The site on this target, a RidA family protein from Actinomadura sp. KC06, mixes greasy side chains with acidic ones across a helix, several strands and the neighbouring loops. A binder has to cover the nonpolar surface without burying a charge or a backbone group that then lacks a partner.

Target sequence: MTMPNLRVNNDTVLRLPEFSHAVIAGETIYVSGMIGASPGFTEPVAGGVGAETTCAFRNIELILAECGATLADIVRVNVYLTDMQAFAEMNEAYSAVMGSTPPARITVGCNALALGALVELECIAHLDTVPE

Starting nanobody (VHH): QVQLVESGGGLVQAGGSLRLSCAASGSNSYFKMMGWYRQAPGKQREVVATSNYKGTTFYADSVKGRFTISRDNDKNTVDLQMNNLKPEDTADYYCRALDFDSRRWPEEYWGQGTQVTVSS

This is the structural model for those sequences.
Amino acid sequence: MTMPNLRVNNDTVLRLPEFSHAVIAGETIYVSGMIGASPGFTEPVAGGVGAETTCAFRNIELILAECGATLADIVRVNVYLTDMQAFAEMNEAYSAVMGSTPPARITVGCNALALGALVELECIAHLDTVPE
Amino acid sequence: QVQLVESGGGLVQAGGSLRLSCAASGSNSYFKMMGWYRQAPGKQREVVATSNYKGTTFYADSVKGRFTISRDNDKNTVDLQMNNLKPEDTADYYCRALDFDSRRWPEEYWGQGTQVTVSS
């Protein structure tokens, strides 16, 4: 049987036709990398990497809601920064969102991100099996 | 086969109220999510409100404070109470349900839609 996985997209969050915002496979939700551009805009929000981190999580939260999930369901985050000197500012915003039981994480530096973003977040979420 | 059947659409004057209901048949399982979407002429379908299996709700900014989603897991229904309706709320409204777990393929189901027209 070759049933496809479920693709979930939101029309207001930035996307190109080459990818889906999320793909559901089993009970796992794979969310595309998100930058801190508000719905309807192609530029990252002002205020630096902290503001961009908060905004990127808001985009992720919207996509997860269309999958029946919340930020609390995130089990893995990959953080990509264009400047590792901004780690502490990113981490402050990150901690405010993720709270006291954070997911697994990697943080790496890169030379550039799309649209001049300072940070990009890639998330995996997982939902509990619902008894019948 | 799972079927989603919407009801409650119609014509209403601006400022009025409607209650949409969606009933799922053909499944004894709770869905991970049930929600309401809408599509106005010439526009793409957009999310209006969702309710997940833990009772967490989401609302589009354009409807917050005016619309309320509620879910009855025993009846496998999801309702949308729409208050203070505006002409901009005119659209076809669709019920959506997501059913996925590690034991089977993920499935999404859509209803046929119910028309809401808000006149001034």

Residues are numbered sequentially along each chain, not by an antibody scheme. Every structure and effect described here was computed, and none was measured. Each variant carried one mutation and was compared with the parent, the best design up to that point.

## Variant 1: F100E

With F100E, in CDR3, the nanobody came out far behind in the prediction. The parent's phenylalanine had rested against target I24, E27 and L127, whereas the variant could not be placed on the target with confidence. Glutamate probably brought two problems: it removed a ring from a largely nonpolar patch, and it put a negative charge near that of target E27.

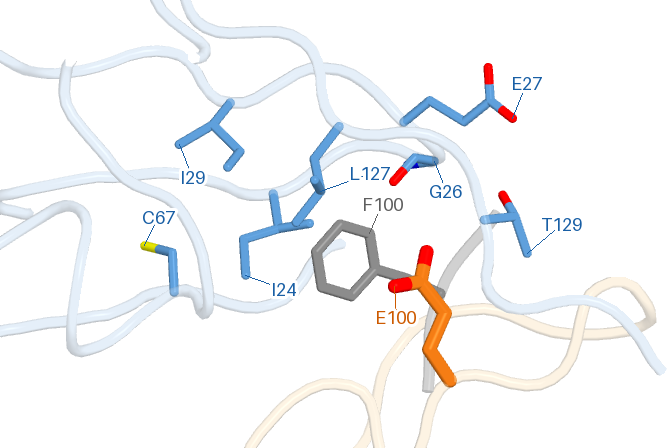
F100E is shown near target I24, E27, I29 and L127, with the old side chain gray, the new one orange and target residues blue, as in all the close-ups. Only one of the repeated predictions is pictured each time, with dashes for its possible hydrogen bonds; only those that persist from model to model count as bonds in the text.

## Variant 2: Y53V

Predicted binding was greatly reduced by Y53V in CDR2. The tyrosine had lain against target L127, D128 and V130, near the end of the chain, and made a hydrogen bond to the D128 backbone. With valine, no reliable binding mode emerged. A short, branched side chain has neither the reach nor the hydroxyl of tyrosine, and either loss could have mattered. The starting design remained the parent.

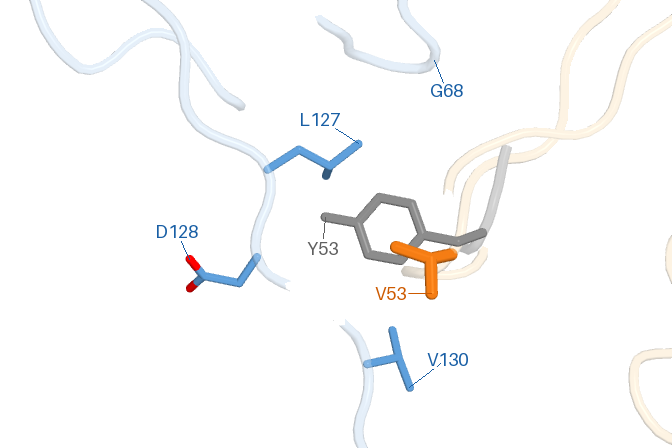
Y53V is shown with target G68, L127, D128 and V130.

## Variant 3: T56S

The CDR2 mutation T56S ranked higher than the parent. Threonine had sat against target T70, while serine, smaller by a methyl group, only grazed it. Elsewhere, binder L98 gained contact with target L6 and binder F100 with target I29, although binder K32 lost its salt bridge to target E27.

The local contact does not explain the gain. One possibility is that the smaller residue let the nanobody settle with CDR3 closer to the hydrophobic strands. T56S was carried forward.

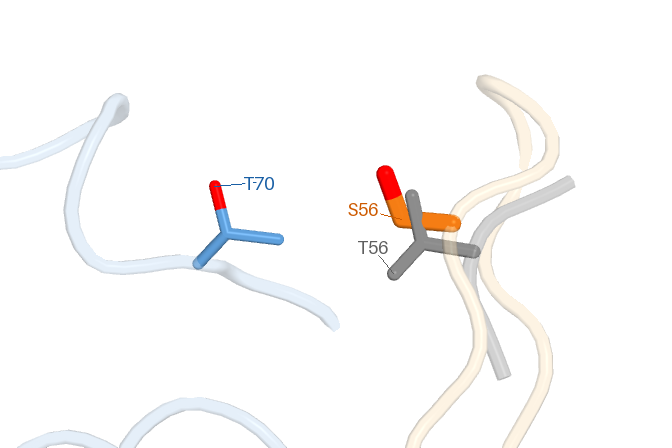
T56S is shown beside target T70.

## Variant 4: F58V

F58V, also in CDR2, fell behind the new parent in the prediction. The phenylalanine had spanned L62 and A65 on the target helix, but valine reached only A65. New contacts appeared elsewhere: binder T50 met target A65, binder D61 formed a salt bridge with target R58, and binder R103 hydrogen-bonded to the backbone of target V130.

These additions evidently did not compensate for uncovering the leucine. A design can gain polar contacts and still lose ground when it gives up a well-fitted nonpolar one.

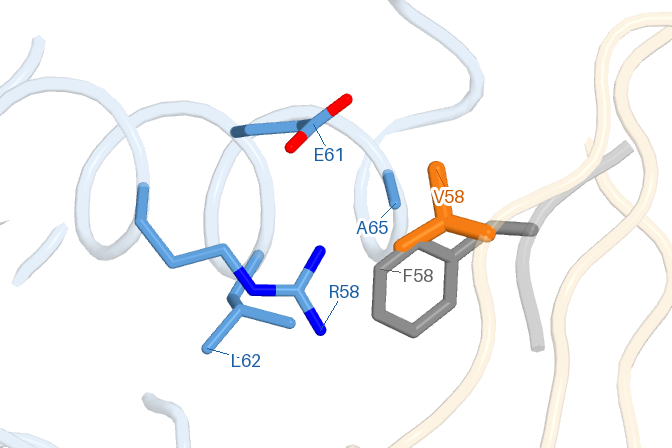
Binder F58V is shown with target R58, E61, L62 and A65.

## Variant 5: R96W

The variant carrying R96W in CDR3 ranked far lower. Arginine had donated a hydrogen bond to the backbone of target E66, and the tryptophan variant gave no trustworthy complex. Arginine is flexible and positively charged, which suits the surroundings of a glutamate. A rigid, neutral indole may have been both too bulky and a poor electrostatic match, so the parent kept R96.

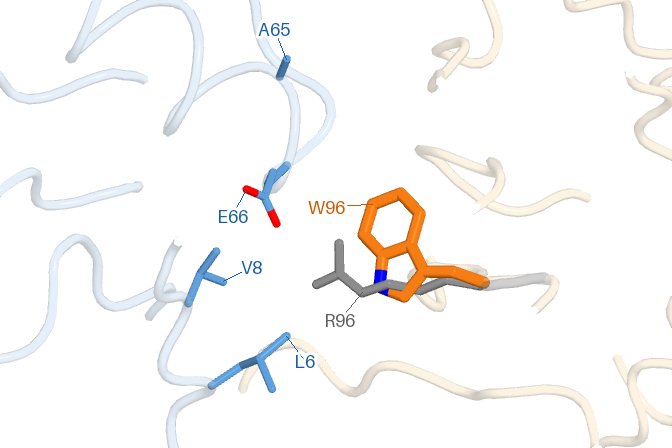
R96W is shown near target L6, V8, A65 and E66, with the variant laid onto the earlier design's pose.

## Variant 6: Y53V with S56 present

Y53V was tried again on the parent containing S56, and predicted binding was reduced. Here the tyrosine had contacted target L127 and P131 and hydrogen-bonded to the D128 backbone. Valine merely brushed target T129.

The surrounding contacts shifted. Binder Y30 picked up target P131, and binder K32 regained its salt bridge to target E27 and bonded to the L127 backbone. Meanwhile, binder M33 lost target E66 and binder E108 lost target L6. The CDR1 gains may have softened the loss, but they did not replace the tyrosine.

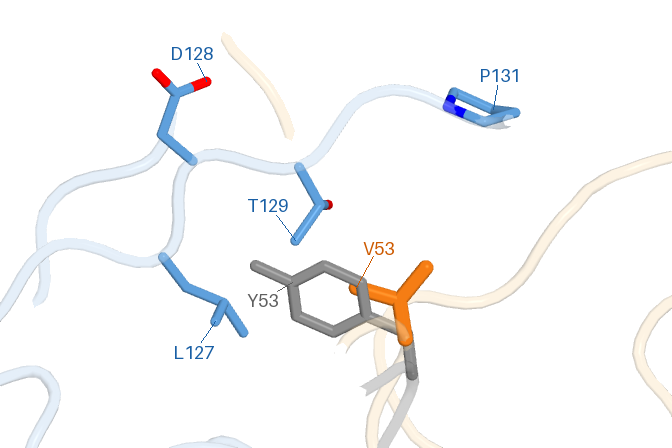
Y53V is shown with target L127, D128, T129 and P131.

## Variant 7: L98I

L98I, in CDR3, came out ahead in the prediction. Leucine had touched target L6 and C67, and isoleucine kept only L6. However, binder M33 now met target C67, and binder P106 met target I24. Binder R96 exchanged its hydrogen bond to the backbone of target E66 for a salt bridge with that residue's side chain, while binder D101 lost contact with target E27.

Isoleucine is as large as leucine but branches closer to the backbone. That shape may have adjusted the loop so that its neighbours fitted better, with opposite charges paired and two acidic groups parted. The parent now carried T56S and L98I.

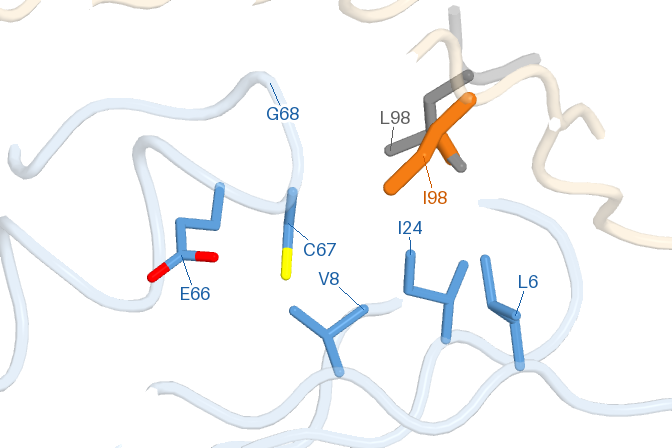
L98I is shown among target L6, V8, I24, E66 and C67.

## Variant 8: Y53P

Y53P left the design far behind in the prediction. In this parent the tyrosine leaned on target L127, and with proline the model found no dependable placement for the nanobody. Proline removes the aromatic surface, lacks a backbone NH and restricts the shape of the loop. Since valine had also done poorly, the missing tyrosine is a likely shared cause, perhaps made worse here by distortion of CDR2.

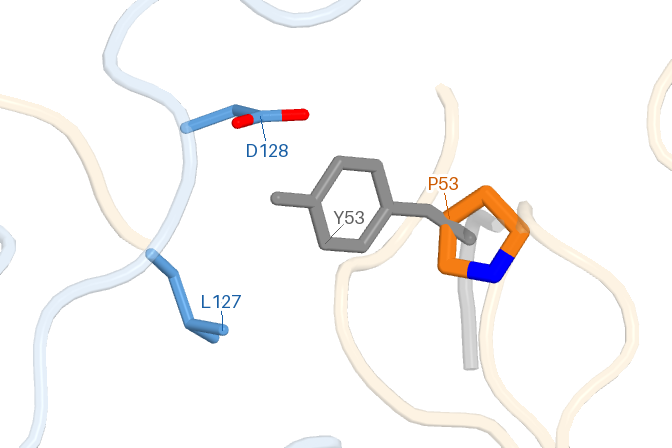
Y53P is shown next to target L127 and D128.

## Variant 9: K54A

Predicted binding was reduced when K54A was introduced into CDR2. The lysine had formed salt bridges with target D73 and D128 in the starting design, but in this parent it only skimmed D73. Alanine made no consistent contact, and binder F100 and S102 both lost touch with target E27.

Charges attract over a distance, so the lysine may have helped to orient the nanobody on this acidic surface even without a close partner. K54 was retained.

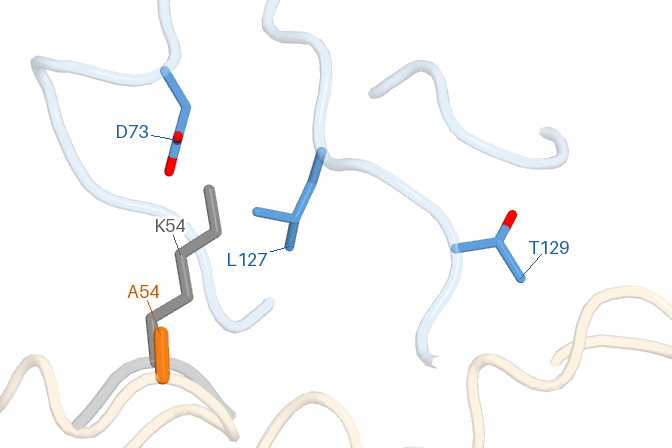
K54A is shown with target D73, L127 and T129.

## Variant 10: S102T

S102T, in CDR3, ranked lower than the parent. Serine had nestled against target E27, whereas threonine had no lasting contact with the target. Binder F100 also lost E27, and binder M33 lost target C67. Threonine keeps the hydroxyl, so its extra methyl group probably disturbed the loop's fit. Even a conservative mutation can move the residues around it.

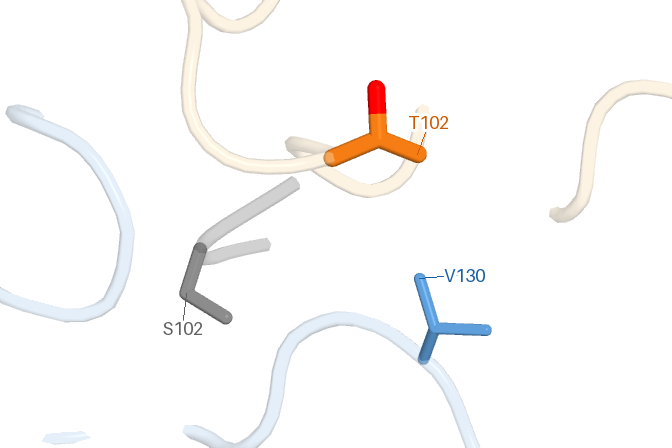
S102T is shown near target V130, with the old binder laid onto the new pose.

## Variant 11: W105F

Predicted binding was improved by W105F in CDR3. Tryptophan had spread over T2, M3 and P4 at the start of the target chain, while phenylalanine contacted only P4. The contacts alone do not account for the gain. Chain ends are often mobile, and a compact ring on the proline may have been easier to accommodate than a larger one against the terminus. W105F joined T56S and L98I in the parent.

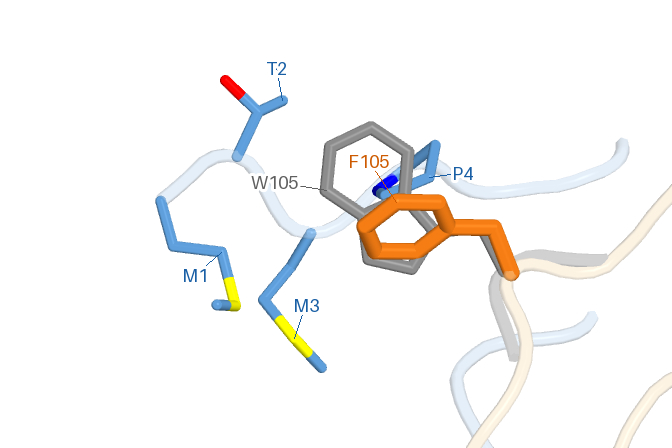
W105F is shown with target M1, T2, M3 and P4.

## Variant 12: Y53V with S56, I98 and F105 present

On the updated parent, Y53V ranked far lower. Tyrosine had covered target L127 and P131, but valine made only a glancing contact with P131. A new hydrogen bond from binder T50 to the backbone of target A65 did not rescue it.

In this parent the tyrosine had no hydrogen bond to target D128, yet replacing it was still very costly. This suggests that the ring's packing mattered in its own right.

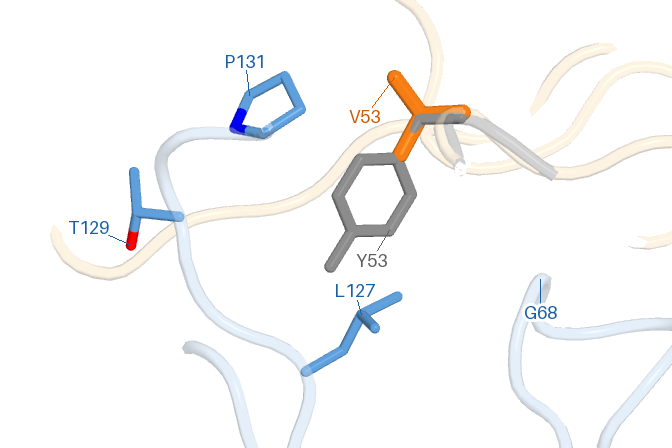
Y53V is shown with target G68, L127, T129 and P131.

## Variant 13: F58Y

F58Y left predicted binding essentially unchanged. Tyrosine preserved the contacts with target L62 and A65 and added one with target E61, while binder V47 moved from target E66 to L62. Set beside the valine result, this suggests that the helix favored a side chain with the reach of a ring and was indifferent to the hydroxyl. The parent kept F58.

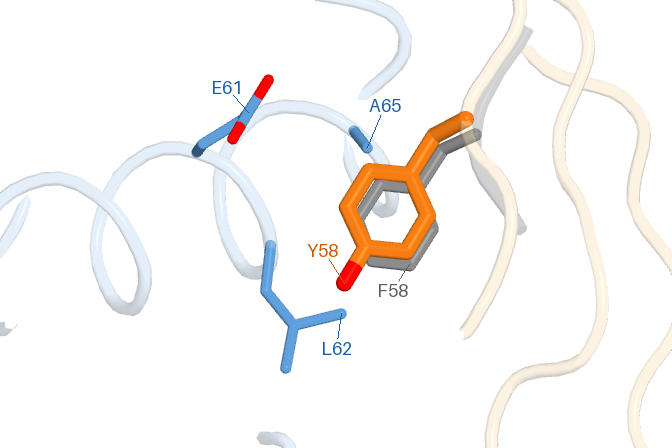
F58Y is shown against target E61, L62 and A65.

## Variant 14: F100Y

The F100Y variant ranked about level with the parent. Tyrosine retained target I24, E27 and L127, lost I29 and added a hydrogen bond to the backbone of target C67. Binder D101 also returned to target E27.

A hydroxyl must shed water to enter an interface, so a new hydrogen bond may only repay that cost. Unlike glutamate, tyrosine preserved the neutral ring, which probably explains why it was tolerated. It was not carried forward.

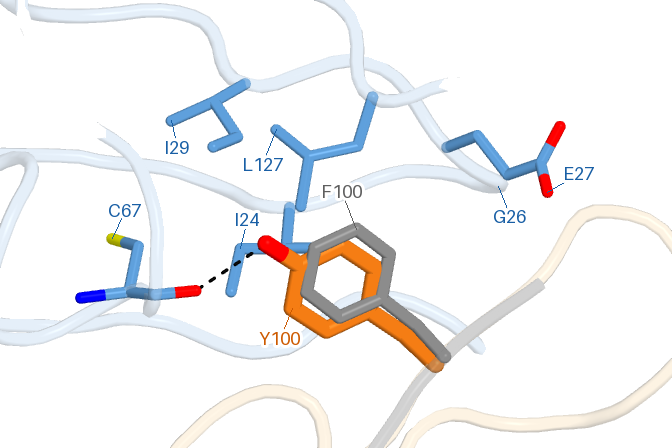
F100Y is shown with target I24, E27, I29, C67 and L127.

## Variant 15: Y30W

Y30W, in CDR1, came out roughly even in the prediction. Tyrosine had touched target V130 and P131, and tryptophan held only V130, while binder T50 gained a hydrogen bond to the backbone of target A65. The larger ring apparently found no more useful surface on the target's tail, and Y30 stayed.

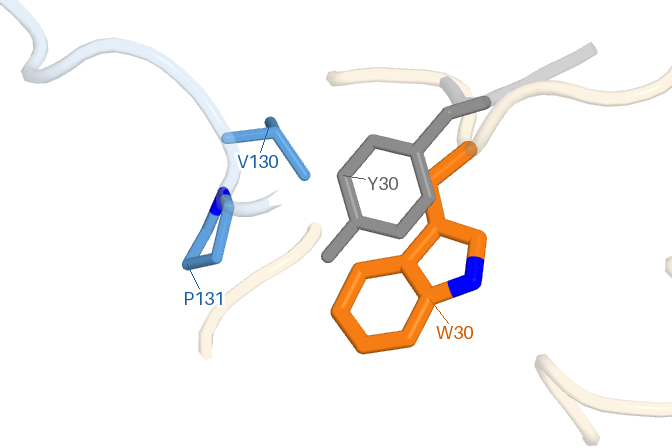
Y30W is shown beside target V130 and P131.

## The resulting design

The best design combined T56S, L98I and W105F. It came out far ahead of the starting nanobody in the prediction, although its modelled interface was only moderately confident.

Final sequence: QVQLVESGGGLVQAGGSLRLSCAASGSNSYFKMMGWYRQAPGKQREVVATSNYKGSTFYADSVKGRFTISRDNDKNTVDLQMNNLKPEDTADYYCRAIDFDSRRFPEEYWGQGTQVTVSS

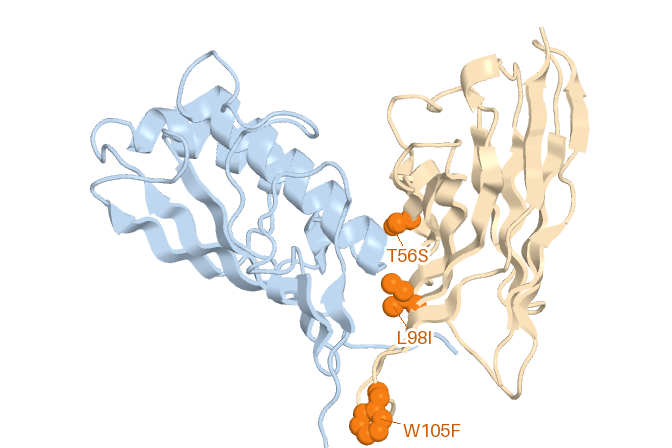
The whole final complex is shown with the target pale blue, the binder pale orange and the side chains that differ from the start as orange spheres.

## What this target wants from a binder

The predictions favor an interface carried by aromatic rings: phenylalanine or tyrosine at binder position 100 against target I24 and L127, tyrosine at 53 against target L127 and P131, and phenylalanine or tyrosine at 58 across target L62 and A65. They also favor positive charge facing the acidic residues, with binder R96 paired to target E66 and binder K54 near target D73.

Around these anchors, fit appears to matter more than bulk. The preferred binder residues were serine at 56 and 102, isoleucine at 98 against target L6, and phenylalanine at 105 against target P4. Position 30 accepted tyrosine or tryptophan.

The predictions argue against an acid at binder position 100, valine at 53 or 58, proline at 53, tryptophan at 96, alanine at 54 and threonine at 102. They favor keeping the rings and positive charges in place while making modest changes of shape around them.